Interviewer: The target is a DUF1830 domain-containing protein from Microcystis: MSNATVNQAIINCVYVNSTEKTAILKNNFDLIGQRRERVVEVGEKIFFKAPEWGHLEIFTYEMATMILEDRIPCRELAI

The starting design is an 81-residue minibinder: ESPPELFLRNYDAHLAQTEDPDDREQLRRARAAFVELFGGTLEEVRRIRDEFLARASAEVRAFLDGNFKFVRDYVRARLAQ

In silico complex, binder last:
Amino acid sequence: MSNATVNQAIINCVYVNSTEKTAILKNNFDLIGQRRERVVEVGEKIFFKAPEWGHLEIFTYEMATMILEDRIPCRELAI
Amino acid sequence: ESPPELFLRNYDAHLAQTEDPDDREQLRRARAAFVELFGGTLEEVRRIRDEFLARASAEVRAFLDGNFKFVRDYVRARLAQ
């Protein structure tokens, strides 16, 4: 029995890149058929699935250095 | 250490970790442009940005977009003096 299957309630989420920069989104979870990292243009809306415990990290670059802009519980992005 | 020198040091660290040959070449070309742009105009920053972003892969585009905004802000501050 794999611990990876504990709490598999999956929610549908939406994110809109409201930063002024192209963003890199990183999940703290892994779902079959869905990327863990995505690049999202300014103003772009993306839909994704997540476990209800999941978090979405939003990164941009400043001065050639990756900066964490936000870490958002996925349940706050639920449709 | 000046803001352009710190920027280029951080840039070179990122370039050293970039494995894809096409991405590395794009980053090398962009670096040469950045060196010139710190003393340039806002229109030059905008024009050169558009040229590089049109050809970049998604991850390189995110890196360059953030960096062009830094250079724009630096130039804007210089011109306001």
């Amino acid at each position: 029995m794999s611990n990876a299957t504990v709490n598999q309630a999956i929610i549908n989420c939406v994110y809109v890149n409201s930063t002024e920069k192209t963003a890199i989104l990183k999940n703290n979870f892994d779902l079959i058929g869905q990327r863990r990292e995505r690049v999202v243009e300014v103003g772009e809306k993306i839909f994704f699935k997540a476990p209800e415990w999941g978090h979405l990290e939003i990164f941009t670059y400043e001065m050639a250095t990756m900066i964490l802009e936000d870490r958002i519980p996925c349940r706050e992005l639920a449709i | 250490e000046s803001p352009p020198e710190l920027f280029l040091r951080n840039y070179d660290a990122h370039l050293a970790q970039t494995e894809d040959p096409d991405d590395r070449e794009q980053l090398r070309r962009a670096r040469a442009a950045f060196v010139e742009l710190f003393g340039g105009t806002l229109e030059e920053v905008r024009r050169i940005r558009d040229e590089f972003l049109a050809r970049a892969s998604a991850e390189v585009r995110a890196f360059l977009d953030g960096n062009f905004k830094f250079v724009r802000d630096y130039v804007r501050a210089r011109l306001a003096q």

How does it sit on the target?

Designer: Every structure and binding outcome here comes from computation, not experiment. Two binder helices make the contact. On helix 1, L6, F7, N10 and Y11 gather around the target's M63, A64 and T65, while H14 rests on target Y61. On helix 4, F63, N67 and F70 reach that same patch. A58 lies against target V39, A62 against target T22 and I24, D65 against target T22 and K69 against target K21, and R61 forms a salt bridge with target E41.

Interviewer: Might the N10R variant be expected to bind the target more poorly?

Designer: No, it is predicted to bind better. On helix 1, N10 hydrogen-bonds to target T65 and the M63 backbone and leans on A64. Arginine only grazes those residues, and binder Y11 eases off A64, so the contacts don't explain the gain. N10R is carried forward into the parent sequence, the best design so far, on which the next step builds.

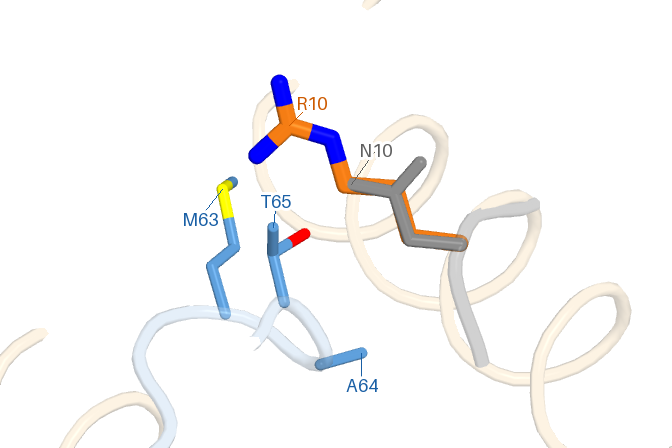
N10R beside target M63, A64 and T65, with the old side chain gray, the new one orange and target residues blue. These views use one predicted model apiece and draw its polar contacts as dashes; a bond that most other predictions lack is treated as absent in the text.

Interviewer: Would you classify E59Y+D65H as affinity-enhancing, affinity-reducing or neutral?

Designer: Affinity-enhancing, by prediction. Both edits are on helix 4. Where E59 hardly reaches target V39, tyrosine lies across I24 and V39 and hydrogen-bonds to E37. H65 keeps the hydrogen bond to the target's T22 backbone, adds another to T22, and now rests on K21. Binder K69 also gains contact with target E20, and R72 forms a salt bridge with it. Covering hydrophobic surface and shedding negative charge near an acidic face may both help, but neither edit can be credited alone. Both join N10R in the parent sequence.

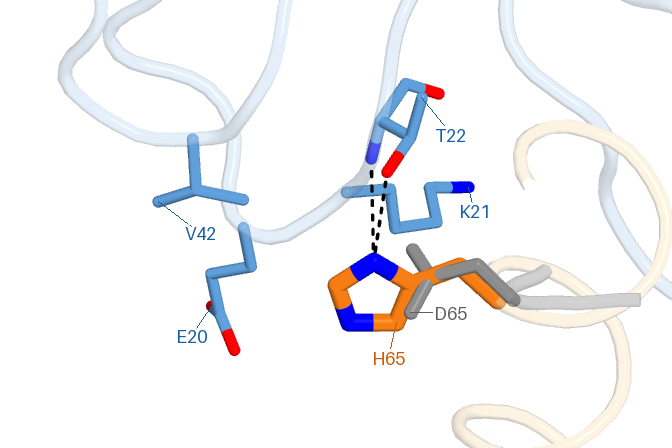
D65H with target E20, K21, T22 and V42.

Interviewer: Would Y11W+H65Q be considered affinity-maturing?

Designer: No, it sharply erodes predicted affinity, and the variant has no reliable placement on the target. Tryptophan adds bulk where Y11 skims target A64, and glutamine replaces the ring that meets target K21 and T22. Either could be responsible, and neither is kept.

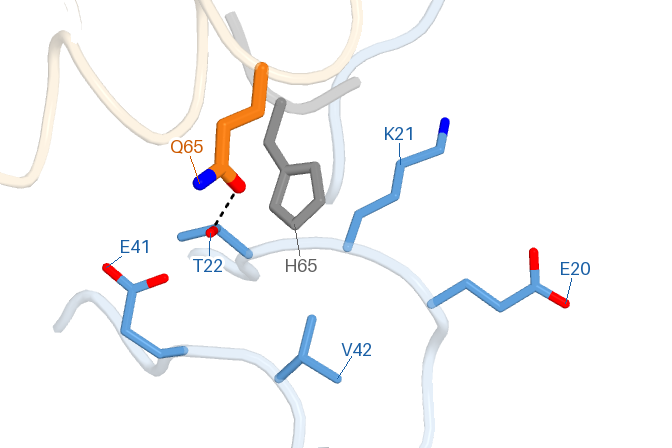
H65Q with target E20, K21, T22, E41 and V42.

Interviewer: Is binding impaired by L6F+A62V?

Designer: Yes, predicted binding is badly impaired, with no clear bound arrangement. In the parent sequence, L6 touches target M63 and A62 fits against target T22 and I24. Both edits enlarge side chains already in contact, so crowding is plausible at either site.

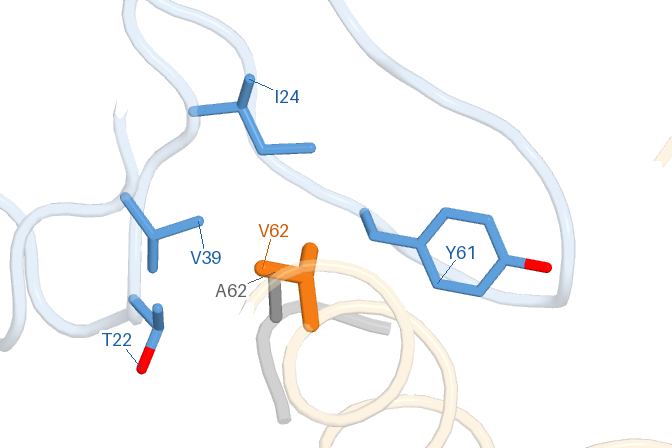
A62V with target T22, I24, V39 and Y61.

Interviewer: Does D50A+A58P bind less or more avidly than the parent sequence?

Designer: Far less avidly, as modelled, and its position on the target is uncertain. D50, on helix 3, has no lasting target contact, whereas A58 meets target V39. Proline restricts the backbone and might disturb the beginning of helix 4, though losing the aspartate could also affect the binder's fold.

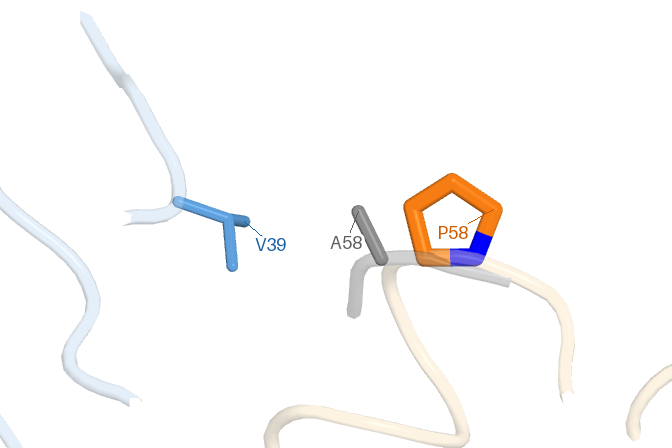
A58P laid onto the parent's pose, with target V39.

Interviewer: After R10D+Y11H, how well does this binder bind?

Designer: Probably much less well, since no convincing complex is predicted. R10 and Y11 only brush the target's M63 to T65 stretch. The edits reverse one charge and shrink the neighboring ring. An added acid may suit this target poorly, but such light contacts leave the cause open.

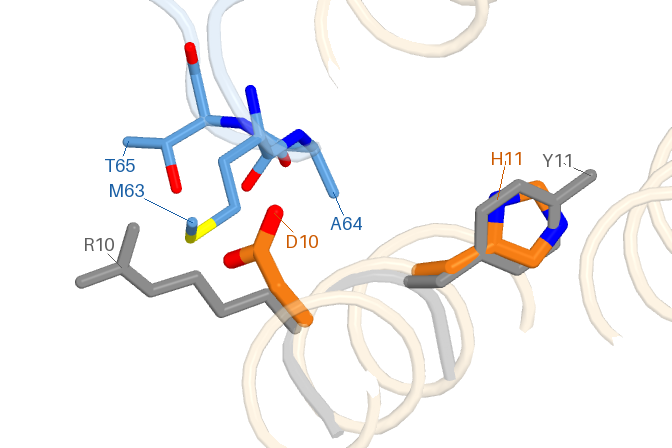
R10D+Y11H laid onto the parent's pose, with target M63, A64 and T65.

Interviewer: Might H14I be expected to bind more poorly?

Designer: Yes, much poorer binding is expected, with no dependable docking. H14, on helix 1, rests against target Y61. Isoleucine exchanges a flat, polar ring for a branched hydrocarbon, so either shape or polarity could matter. As a lone edit, it shows that this position is sensitive.

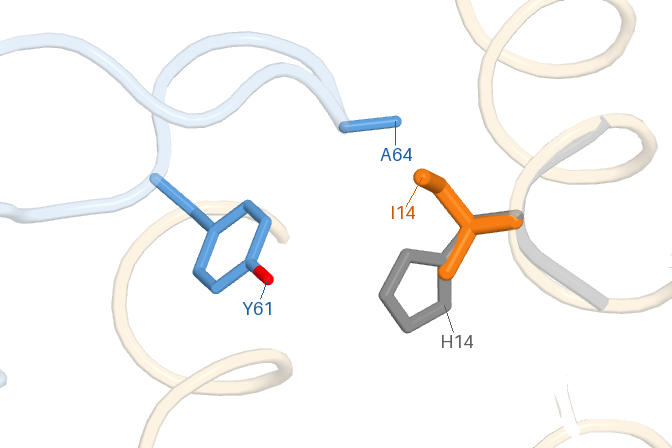
H14I laid onto the parent's pose, with target Y61 and A64.

Interviewer: How would you classify F7L+R10I: enhancing, reducing or neutral?

Designer: Strongly affinity-reducing in the prediction, which leaves the binding mode unresolved. F7 covers the target's loop residues M63 and A64, and leucine may cover them less fully. Isoleucine also replaces the long, charged R10 nearby, so the two effects can't be separated.

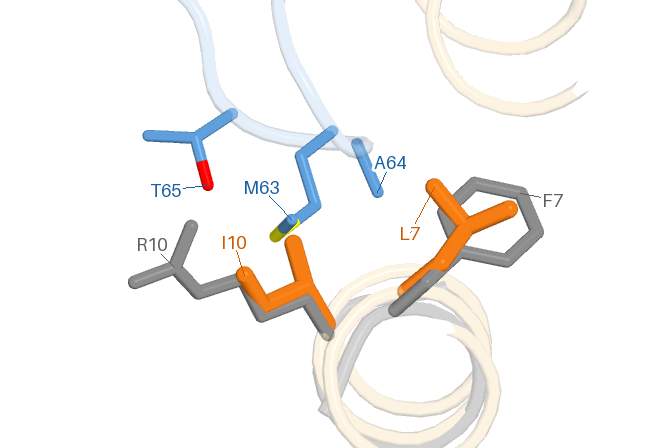
F7L+R10I laid onto the parent's pose, with target M63, A64 and T65.

Interviewer: Would H14F count as an affinity-maturing edit?

Designer: No, computed affinity falls steeply. Phenylalanine still lies against target Y61, and binder R10 gains a hydrogen bond to target T65, but R72 loses its salt bridge to target E20. A ring alone is apparently not enough. Taken with H14I, this suggests that histidine's polarity or compact size matters, though the local contacts don't show how.

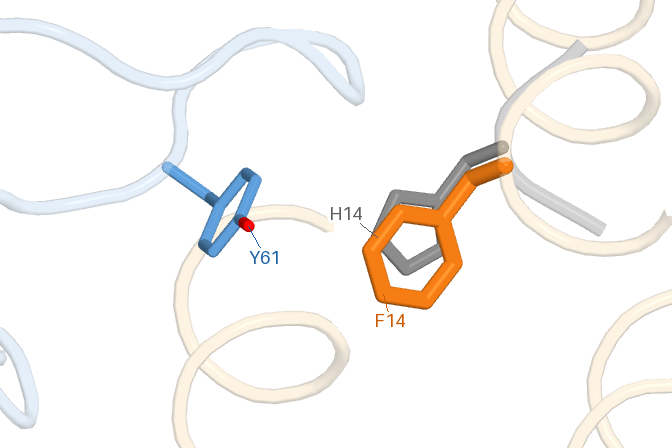
H14F with target Y61.

Interviewer: Does F7G impair binding?

Designer: Yes, severely by prediction, and the binder finds no settled position. Glycine removes the whole side chain covering target M63 and A64, and its flexibility tends to destabilize helices. Lost hydrophobic contact and a looser helix 1 are both reasonable explanations.

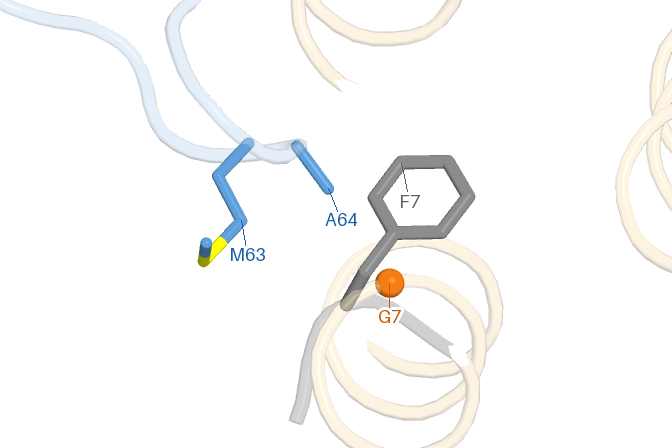
F7G laid onto the parent's pose, with target M63 and A64.

Interviewer: Does A58V+A62I bind less or more avidly than the parent sequence?

Designer: It is expected to bind far less avidly, with no trustworthy bound structure. These alanines face target V39, T22 and I24, and their small size probably lets helix 4 lie close. Valine and isoleucine branch next to the backbone, which adds bulk and suits a helix less well.

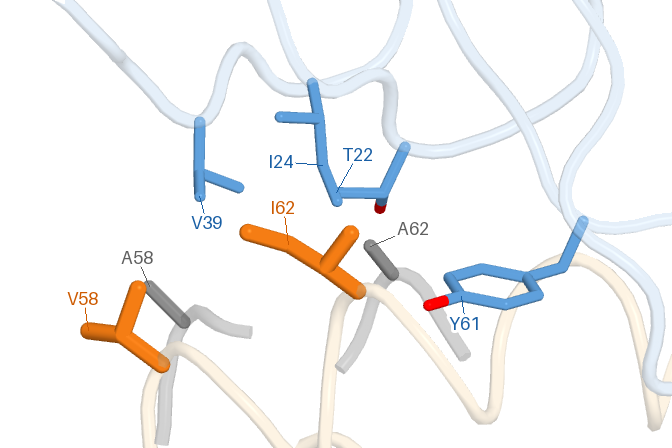
A58V+A62I laid onto the parent's pose, with target T22, I24, V39 and Y61.

Interviewer: After F63Y, how well does it bind?

Designer: Much less well, according to the prediction, and no clear fit emerges. F63, on helix 4, nestles against target Y61 and A64. Tyrosine adds only a hydroxyl, which suggests that this spot lacks either the room or a hydrogen-bond partner for it.

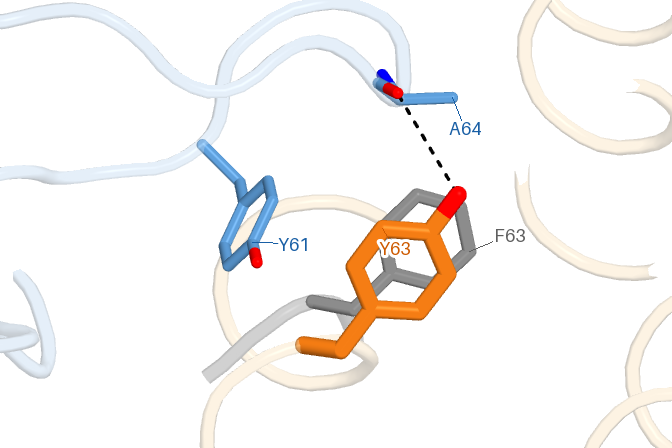
F63Y with target Y61 and A64.

Interviewer: Might R10V+K69N be expected to bind more poorly?

Designer: Yes, far poorer binding is expected, without a credible placement. K69 lies along target E20 and K21, where a shorter, neutral asparagine may not reach. Valine puts a short, branched side chain on helix 1. Each edit also removes a positive charge, and this step doesn't separate their costs.

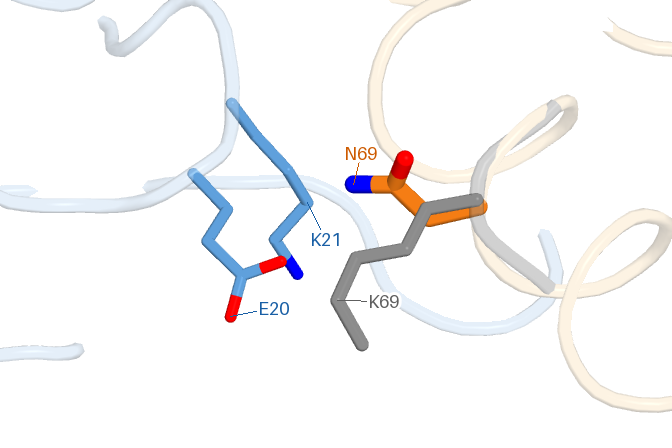
K69N laid onto the parent's pose, with target E20 and K21.

Interviewer: Is A58M+F63L affinity-enhancing, affinity-reducing or neutral?

Designer: Heavily affinity-reducing, as computed, with the complex left ill-defined. Methionine lengthens the side chain facing target V39, and leucine removes the ring against target Y61 and A64. A need for phenylalanine's shape would fit F63Y as well, but A58M may contribute.

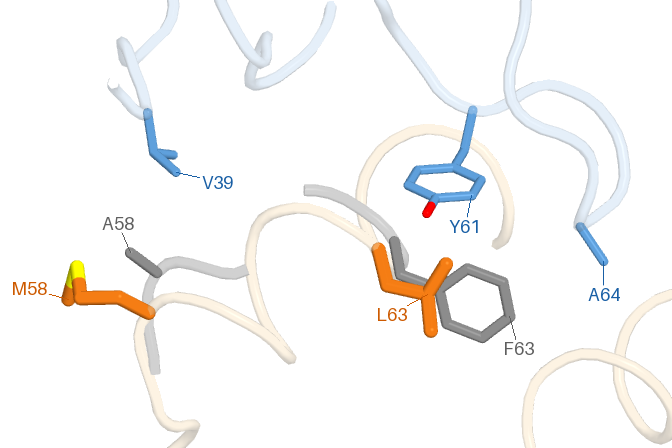
A58M+F63L laid onto the parent's pose, with target V39, Y61 and A64.

Interviewer: Would A58M+R61N mature affinity?

Designer: No, it greatly erodes modelled affinity. M58 still touches target V39, so a longer residue can be accommodated there. N61, however, makes no lasting target contact, whereas R61 pairs with target E41. Farther along helix 4, H65 loses a hydrogen bond to target T22 and R72 its salt bridge to target E20. Those polar losses probably matter, although neither edit is isolated.

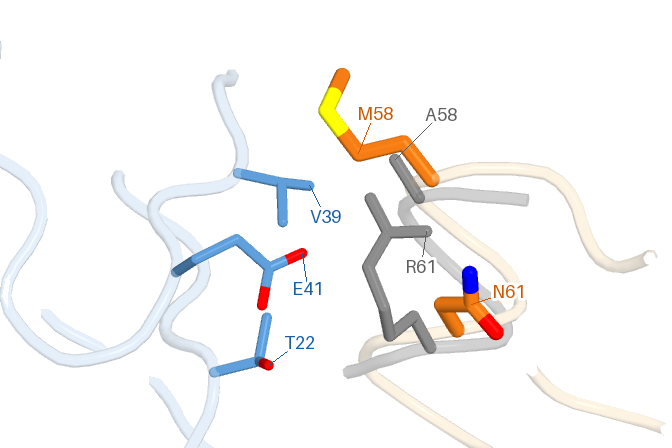
A58M+R61N with target T22, V39 and E41.

Interviewer: Is binding impaired by Y11L?

Designer: Yes, a large loss is predicted, and the binder's placement becomes doubtful. Y11 makes only glancing contact with target A64, too little to explain this. Its ring may instead support the binder's own fold and hold helix 1 in position.

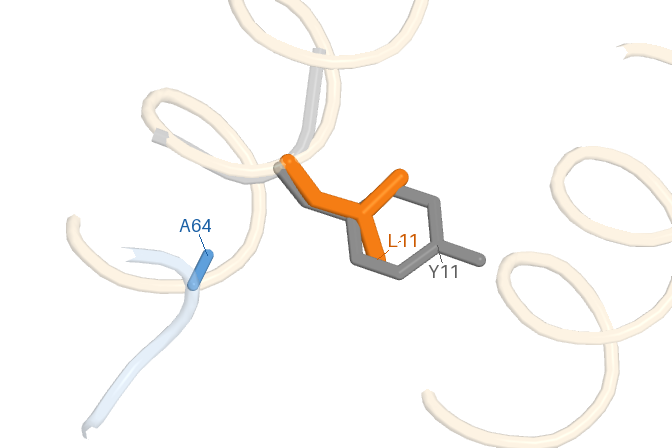
Y11L laid onto the parent's pose, with target A64.

Interviewer: Does R10H bind less or more avidly than the parent sequence?

Designer: Far less avidly, the prediction says, with no well-defined complex. R10 merely skirts target M63, A64 and T65, yet replacing it alone is costly. Histidine is shorter and mostly uncharged, so arginine's reach or charge may matter, which would fit the other residues tried here too.

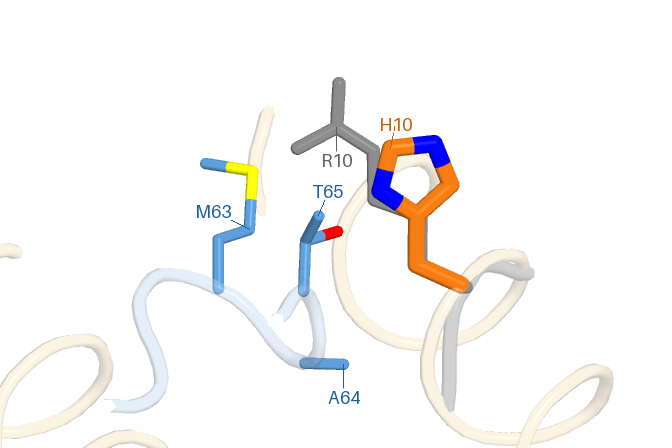
R10H laid onto the parent's pose, with target M63, A64 and T65.

Interviewer: After F7L+Y11W, how well does it bind?

Designer: Probably less well, though the predicted drop is more moderate. L7 keeps contact with target M63 but loses A64, which W11, like the tyrosine, only brushes. Binder R10 gains hydrogen bonds to target T65 and the M63 backbone, while R72 loses its salt bridge to target E20. The new bonds apparently don't make up for the losses.

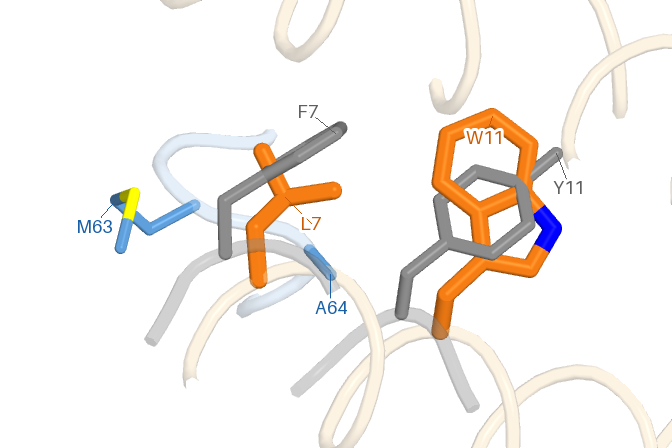
F7L+Y11W with target M63 and A64.

Interviewer: Might F7L+A62I be expected to bind more poorly?

Designer: Yes, much poorer binding is expected, and no reliable arrangement appears. Leucine replaces the ring over target M63 and A64, while isoleucine adds bulk against target T22 and I24. F7L still docks when paired with Y11W, whereas no variant enlarging A62 docks convincingly. That points toward crowding at position 62 without proving it.

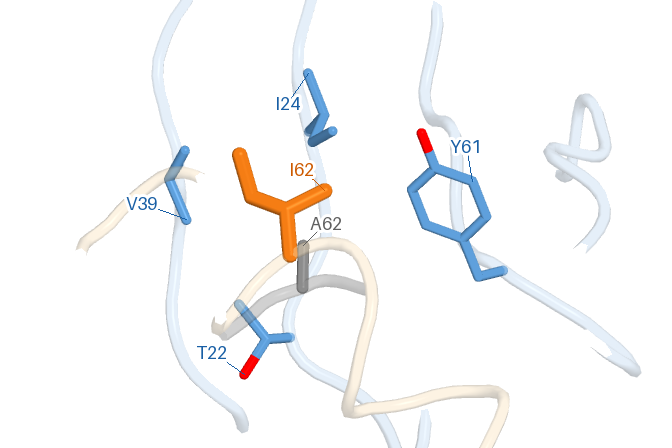
A62I laid onto the parent's pose, with target T22, I24, V39 and Y61.

Interviewer: Which design comes out best overall?

Designer: N10R+E59Y+D65H, which has a confidently modelled interface and is predicted to bind far better than the starting design: ESPPELFLRRYDAHLAQTEDPDDREQLRRARAAFVELFGGTLEEVRRIRDEFLARASAYVRAFLHGNFKFVRDYVRARLAQ

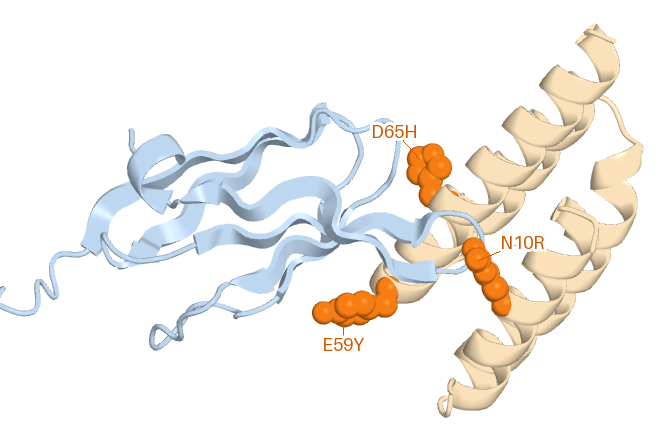
The whole final complex, with the target pale blue, the binder pale orange and the side chains changed by N10R+E59Y+D65H as orange spheres.

Interviewer: What does this target want from a binder?

Designer: The predictions favor close hydrophobic cover of the target's Y61, M63 and A64, supplied by binder L6, F7, F63 and F70, with histidine at 14 and N67 bonding to the loop backbone. Against target T22, I24 and V39, they favor alanines at 58 and 62 beside a tyrosine at 59 that also reaches target E37. For the polar contacts they favor H65 at target T22, R61 at target E41, and K69 and R72 at target E20. Apart from F63, the helix 4 preferences rest on paired edits or on contacts alone. Arginine at 10 and tyrosine at 11 are favored despite their faint contacts.

The predictions argue against branched bulk at 58 and 62, proline at 58, a smaller side chain at 7, a hydroxyl at 63, purely hydrophobic replacements at 14, and removing the interface's positive charges. Extra hydrogen bonds around target T65 are not in themselves a sign of better predicted binding.